Designing a nanobody against a HicB antitoxin

The target is a bacterial HicB family antitoxin, or possibly one domain of it, from a type II toxin-antitoxin system.

Target sequence: MILDIIVKKTDDGFTAEIPSLKGCESWAHDEETVLDKILEIASFYLKIDTLKKLKLDKARVSKNKSVYKLVVEKEFL

Starting nanobody, the binder: QVQLVESGGGLVQAEGSLRLSCLVSGDTSGAKSMGWYRQAPGKQREFVARITKIDVEIYADSVRGRFTISKDNSKKTLYLQMGSLQPEDTAVYYCRLRLYDIYWGQGTQVTVSS

This is the structural model for those sequences.
Amino acid sequence: MILDIIVKKTDDGFTAEIPSLKGCESWAHDEETVLDKILEIASFYLKIDTLKKLKLDKARVSKNKSVYKLVVEKEFL
Amino acid sequence: QVQLVESGGGLVQAEGSLRLSCLVSGDTSGAKSMGWYRQAPGKQREFVARITKIDVEIYADSVRGRFTISKDNSKKTLYLQMGSLQPEDTAVYYCRLRLYDIYWGQGTQVTVSS
């Protein structure tokens, strides 16, 4: 399963959202922090546990917008 | 206090592999993420990979699919498995810990020959 994370630079910082997860959005003063925050929120929506592995790939970059791909994989025991 | 010590660098032929280790010592409670950066001669230090507090792996586009970050909390060690190495991967590789402050190791040299 692959989800988009959209990060936008604003006047005061950065916003992040996952459009496919209703209400999954966050804000921070820097991009690293906003990514970490949105990933924690996403883990709650996705009910992530030790049987799932999360990877993030940076897919697209423009001046004020970055798109990341959140890859959700199930680990076999 | 907090110390980061990298090891595992060296000279390797193109298409080869290396595994870097970063041993973490000191009080790391509250750590937010750990990662790897690299700096080639005459270039700025660049992001390679990091792993977040909730074990999300994040990679630079240039290393995606070739490098794998992992950690072993019992050994307080961060790893970078580097595969399919190319001459462009030649750099000093630095371990980075984000806590309240940012901590860096001293670096380990990776040289990939053609």
């Amino acid at each position: 399963m692959i989800l988009d994370i959209i990060v936008k630079k604003t006047d005061d910082g950065f916003t992040a959202e996952i459009p496919s997860l209703k209400g999954c959005e966050s804000w921070a003063h820097d991009e690293e922090t906003v990514l970490d925050k949105i990933l924690e929120i996403a883990s709650f929506y996705l009910k992530i546990d030790t049987l799932k592995k999360l990877k993030l790939d940076k897919a697209r970059v423009s001046k004020n917008k970055s798109v990341y791909k959140l890859v959700v994989e199930k680990e076999f025991l | 206090q907090v110390q980061l010590v990298e090891s595992g660098g060296g000279l390797v032929q193109a298409e080869g592999s290396l595994r870097l280790s970063c041993l973490v010592s000191g009080d790391t409670s509250g750590a937010k993420s750990m990662g790897w950066y690299r700096q080639a001669p005459g270039k700025q230090r660049e992001f390679v990979a990091r792993i977040t507090k909730i074990d999300v792996e994040i990679y630079a586009d240039s290393v995606r699919g070739r490098f794998t970050i992992s950690k072993d909390n019992s050994k307080k060690t961060l790893y970078l498995q580097m595969g399919s190495l190319q001459p462009e991967d030649t750099a000093v590789y630095y371990c980075r810990l984000r806590l309240y402050d940012i901590y860096w190791g001293q670096g380990t040299q990776v040289t990939v020959s053609s």

The target site spans a helix bearing E32, D36, L39 and E40, a loop from L51 to L54, and a strand from K55 to A59. Both chains are numbered sequentially, without antibody numbering. All structures and outcomes here are computed, so every statement about binding is a prediction, not a measurement.

Mutations are in the binder, and each mutant is compared with the working design, the best so far. This begins as the starting nanobody, which the model cannot place reliably on the target.

1. What happens with D to W at position 55 and E to D at position 57, both in CDR2? The predicted effect is negative. Neither the start nor the mutant has a reliable pose, so contacts offer no explanation. The start remains the working design.

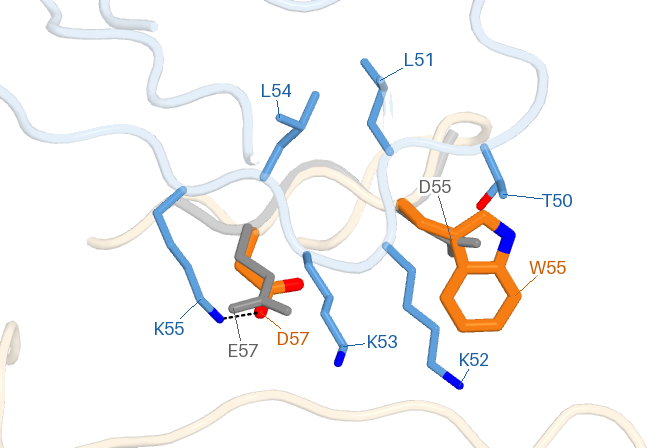
D to W at 55 and E to D at 57 near target T50 to K55, with old side chains gray, new ones orange and target residues blue. Only one of the repeated predictions is pictured each time, with dashes for its possible hydrogen bonds; some don't hold up in repeat predictions, and the text doesn't count them.

2. What about I to K at position 54 and Y to Q at position 59, both in CDR2? The predicted effect is positive, and this becomes the working design. A credible pose appears, with binder K54 forming a salt bridge to target E40. Binder Q59 hydrogen-bonds to target D57 and pairs its backbone with target L56 and K58. Either mutation, or both, could be responsible.

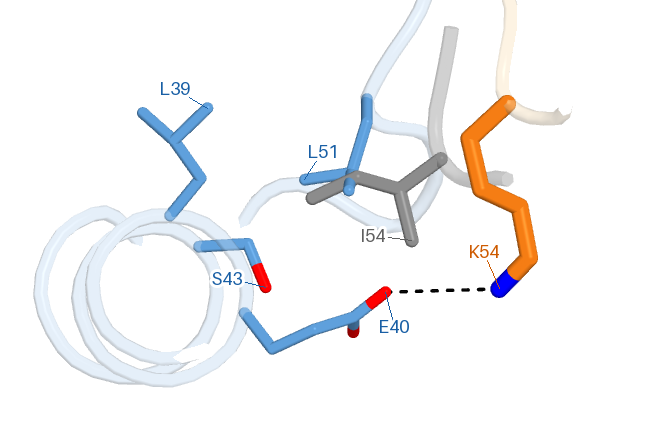
I to K at 54, with target L39, E40, S43 and L51.

3. How does the design respond to D to N at position 55 and R to P at position 96, in CDR3? The prediction is strongly negative, and the mutant is dropped. Binder D55 rests against target K52, and binder R96 forms a salt bridge with target E32. The mutant has no dependable pose, perhaps because it removes both charges or because proline distorts the backbone.

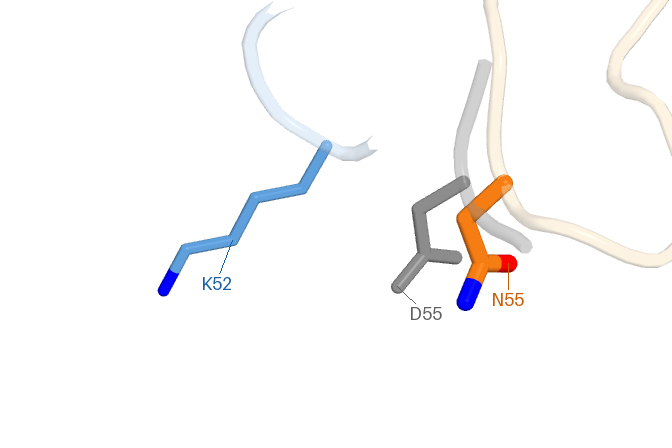
D to N at 55, with target K52.

4. What follows from S to Y at position 33, in CDR1, and T to I at position 52, in CDR2? The predicted effect is large and negative, so the working design stands. Binder S33 hydrogen-bonds to target E32, while binder T52 only grazes target D36. With the larger, less polar replacements the pose becomes uncertain, possibly from crowding against the acidic helix.

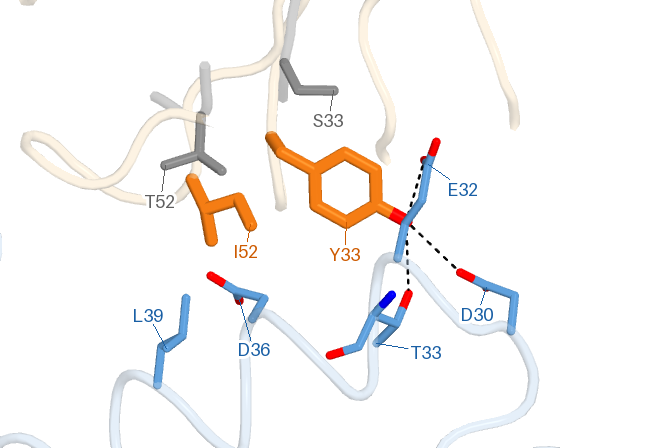
S to Y at 33 and T to I at 52, with target E32, T33 and D36.

5. What does E to K at position 57 do? Its predicted effect is negative, and it is not kept. Binder E57 lies against target K55 and makes a backbone hydrogen bond with target L56. With lysine, no convincing pose remains. Repulsion from the target's nearby lysines is a plausible cause.

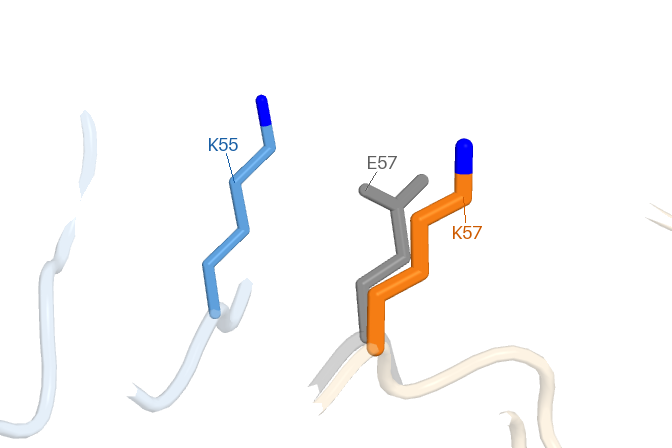
E to K at 57, with target K55.

6. And E to F at position 57? The predicted effect is strongly positive, making this the working design. Binder F57 packs against target K53 instead of K55, keeps the backbone bond to target L56 and adds one to target L54. The ring probably lies well along the lysine's hydrocarbon stem, helping CDR2 pair with the target's backbone.

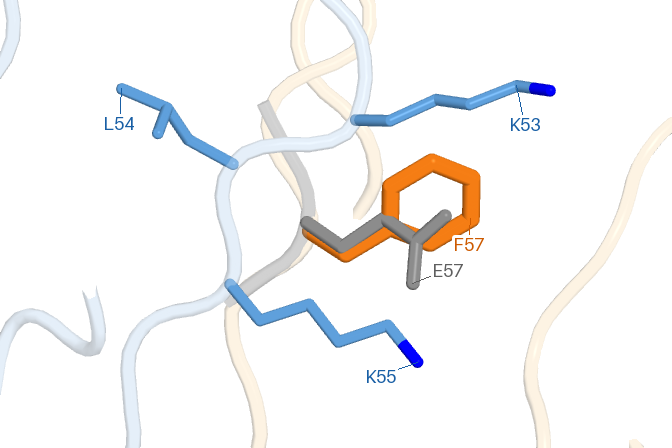
E to F at 57, with target K53, L54 and K55.

7. How does V to M at position 56, in CDR2, fare? The prediction is sharply negative, so valine stays. Both side chains nestle against target L39, L51 and L54, and the contacts do not explain the loss. Compact, branched valine may fit these leucines, and support an extended backbone, better than flexible methionine.

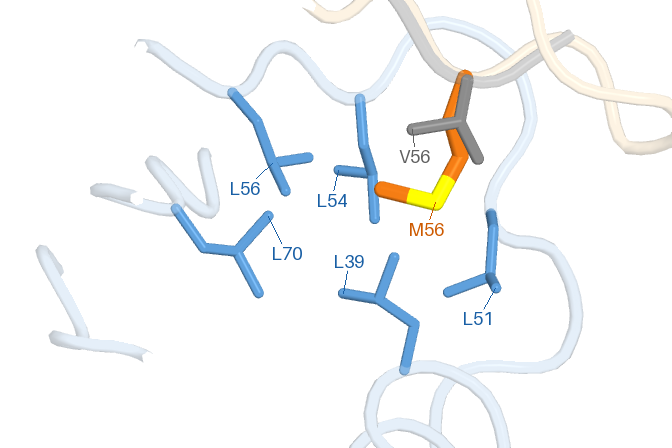
V to M at 56, with target L39, L51, L54 and L56.

8. What comes of S to N at position 33 and D to E at position 55? The predicted effect is positive, and both mutations enter the working design. Binder N33 retains the hydrogen bond to target E32. Binder E55, like the aspartate, touches target K52 and bonds to the backbone of target K53. Binder R50 loses its salt bridge to target E32, and binder R98 its packing there, so the contacts do not account for the gain.

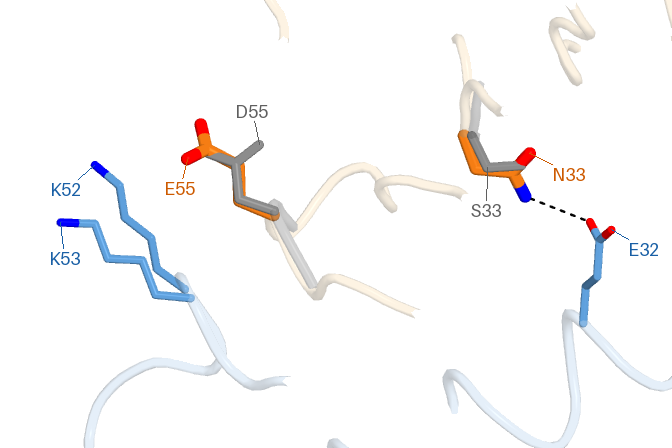
S to N at 33 and D to E at 55, with target E32, K52 and K53.

9. What happens with K to I at position 54 and F to E at position 57? The predicted effect is heavily negative, and neither is retained. Binder I54 touches target L39 and E40 but cannot make the lysine's salt bridge. Binder E57 loses the packing on target K53 and the backbone bond to target L54. New contacts with target D36 do not compensate. Position 57 probably contributes, given mutant 6.

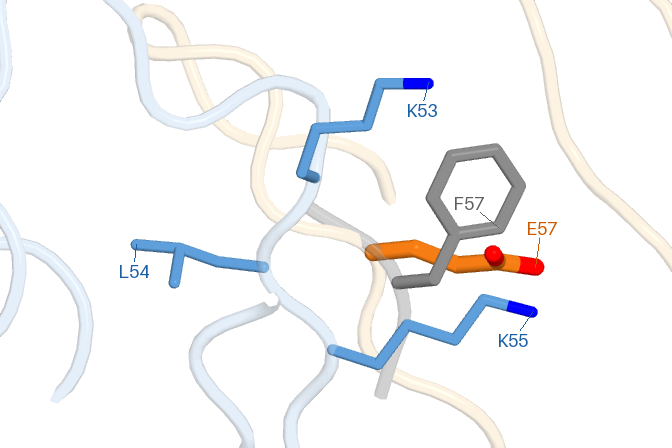
F to E at 57, with target K53, L54 and K55.

10. What about T to R at position 52 and E to Q at position 55? A large negative effect is predicted, leaving the working design unchanged. The pose becomes unreliable. Arginine could complement target D36 but may be too long for the threonine's place, while glutamine removes a negative charge beside target K52.

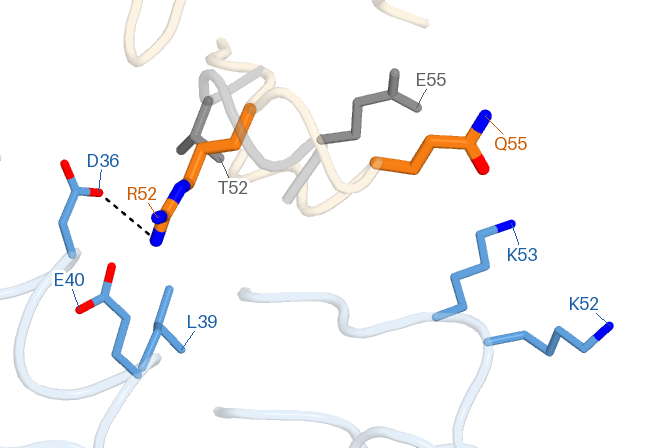
T to R at 52 and E to Q at 55, with target D36, E40, K52 and K53.

11. What follows from V to F at position 56 and Q to Y at position 59? The predicted effect is strongly negative, and the mutant is set aside. Binder F56 reaches target E40, S43 and T50 but leaves target L51. Binder Y59 loses the hydrogen bonds to target D57 and K58, and binder E55 its backbone bond to target K53. Despite new salt bridges from binder R50, the extra bulk seems to pull CDR2 out of alignment.

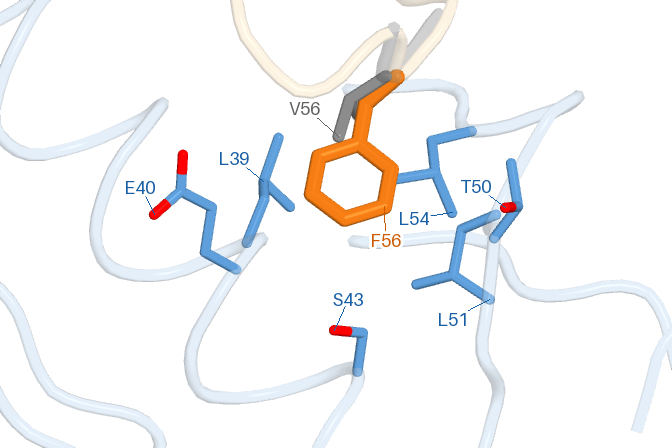
V to F at 56, with the old binder laid onto the new pose, near target L39, E40, S43 and L51.

12. How do R to L at position 96 and R to G at position 98, both in CDR3, fare? The prediction is very negative, so both arginines stay. Binder R96 forms a salt bridge with target E32, and binder R98 with target D30 and E32. Without them the model cannot settle on a pose, suggesting that this acidic patch needs positive partners.

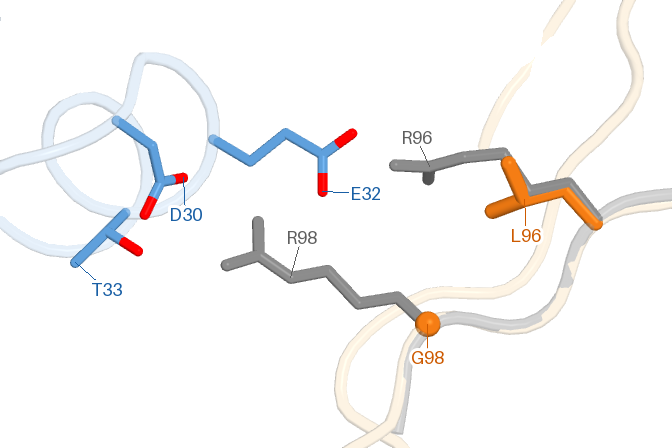
R to L at 96 and R to G at 98, laid onto the earlier design's pose, with target D30, E32 and T33.

13. What comes of V to W at position 56 and R to L at position 98? The predicted effect is large and negative, and the working design holds. No trustworthy pose remains. Tryptophan may overfill the valine's space among the target leucines, and binder L98 cannot form salt bridges to target D30 and E32.

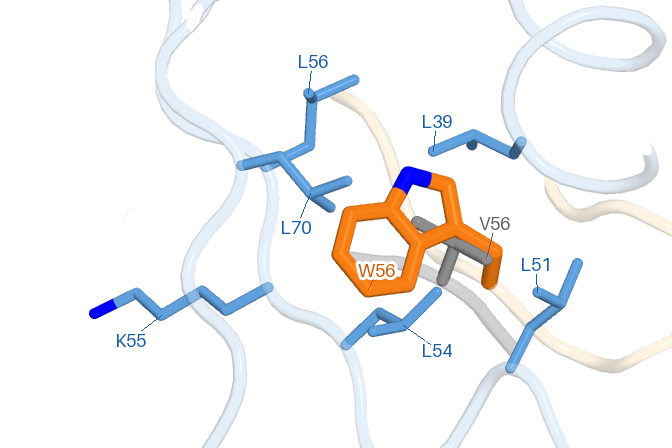
V to W at 56, with target L39, L51, L54 and L56.

14. And V to G at position 56 with F to I at position 57? The predicted effect is steeply negative, and the pair is discarded. The pose is again in doubt. Glycine offers the target leucines no side chain, and isoleucine lacks the flat ring that rests on target K53, though their separate costs are unknown.

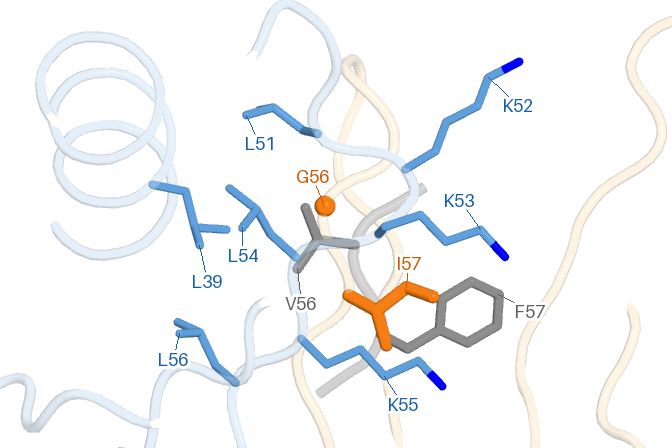
V to G at 56 and F to I at 57, with target L39 and L51 to L56.

15. What happens with Q to Y at position 59 and Y to D at position 100, in CDR3? The predicted effect is negative, so neither carries forward. Binder Y59 keeps the backbone pairing but loses the hydrogen bond to target D57, and binder I58 loses contact with target L35. Position 100 has no consistent target contact in either form. That points toward position 59, although an indirect effect from 100 remains possible.

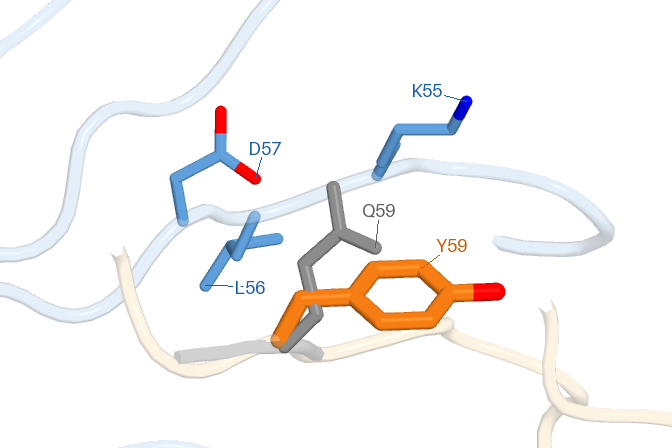
Q to Y at 59, with target K55, L56 and D57.

16. What does F to H at position 57 do? Its predicted effect is strongly negative, and phenylalanine stays. Binder H57 preserves the backbone bonds to target L54 and L56 but no longer packs on target K53. A smaller, more polar ring appears to be a poor substitute, even with the backbone pairing intact.

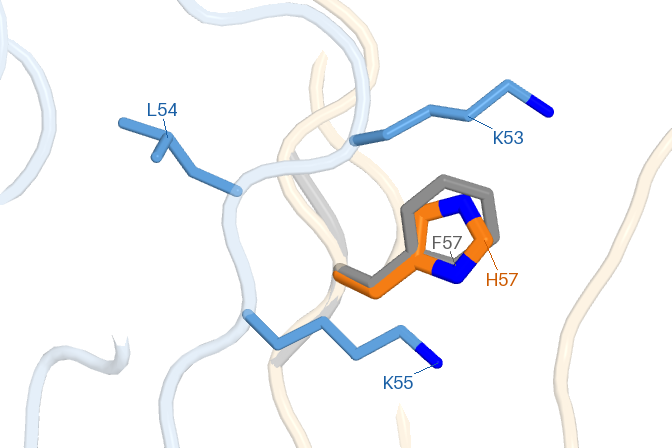
F to H at 57, with target K53, L54 and K55.

17. How about F to R at position 57? The prediction is sharply negative, and the working design is retained. Binder R57 keeps the backbone bond to target L56 but loses both the bond to target L54 and the packing on target K53. Binder E55 gains a salt bridge to target K52 while losing its backbone bond to target K53. As in mutant 5, positive charge seems ill suited to these lysines.

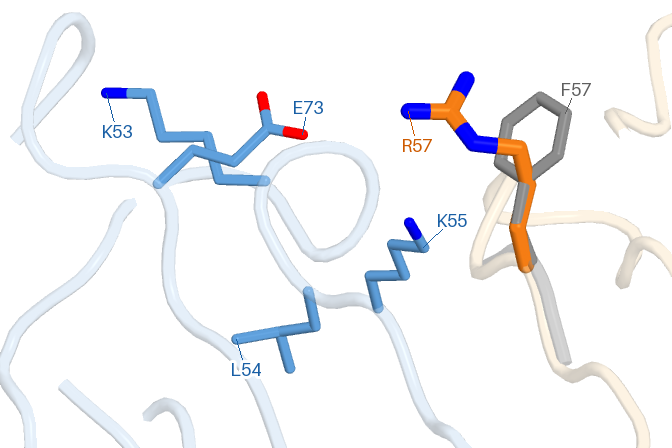
F to R at 57, with target K53, L54, K55 and E73.

18. What follows from R to Y at position 50, in CDR2, and R to S at position 98? A large negative effect is predicted, and the mutant is dropped. Binder R50 lies against target E32, and binder R98 bridges to target D30 and E32. The mutant has no secure pose, plausibly because less positive charge faces that patch.

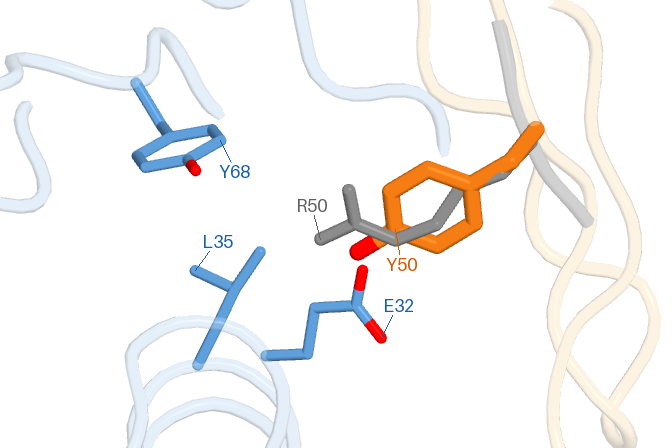
R to Y at 50, laid onto the earlier design's pose, with target E32, L35 and Y68.

19. What does R to N at position 50 do? The predicted effect is strongly negative, so arginine remains. Binder N50 only brushes target E32, where the arginine packs against it. Length and positive charge probably both matter here, even without a salt bridge in the working design.

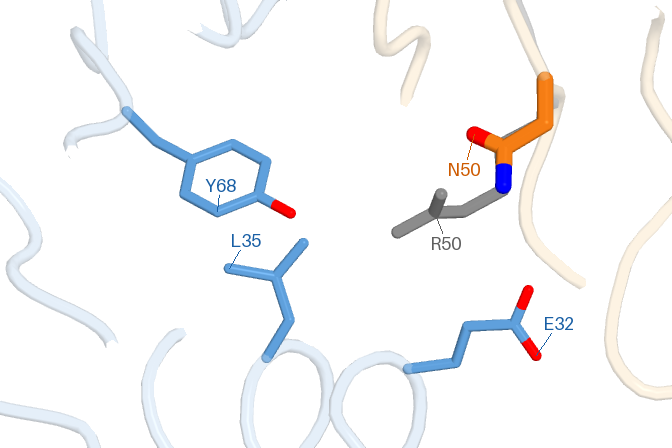
R to N at 50, with target E32, L35 and Y68.

The best design overall is mutant 8, carrying N33, K54, E55, F57 and Q59. It is predicted to be far better than the start, with a confidently modeled interface.

Final sequence: QVQLVESGGGLVQAEGSLRLSCLVSGDTSGAKNMGWYRQAPGKQREFVARITKKEVFIQADSVRGRFTISKDNSKKTLYLQMGSLQPEDTAVYYCRLRLYDIYWGQGTQVTVSS

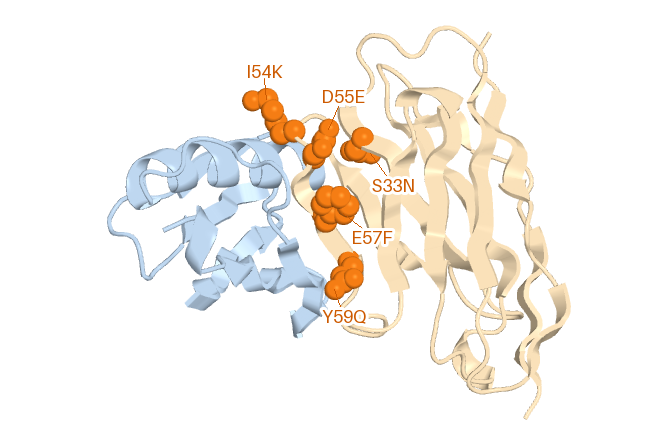
The final complex, with the target pale blue, the binder pale orange and side chains that differ from the start as orange spheres.

For this target, the predictions favor a CDR2 that pairs its backbone with target K53 to K58. Along it, they favor compact valine at binder position 56 among target L39, L51 and L54, and phenylalanine at 57 against target K53. Binder I58 packs on target L35, L56 and Y68, and framework residues F47, D61 and R64 meet the strand, but these are untested.

The predictions also favor matched charges: arginines at binder positions 50, 96 and 98 facing target D30 and E32, lysine at 54 facing target E40, and an acidic residue at 55 beside target K52. Modest polar side chains suit binder 33 and 59, which hydrogen-bond to target E32 and D57. Apart from position 50, the evidence for these charged and polar choices comes from paired mutations and is less certain.

The modeled results argue against enlarging or removing the side chain at binder 56, placing charged or polar residues at 57, adding bulk at 52, or stripping arginines from the face that meets the target's acidic patch.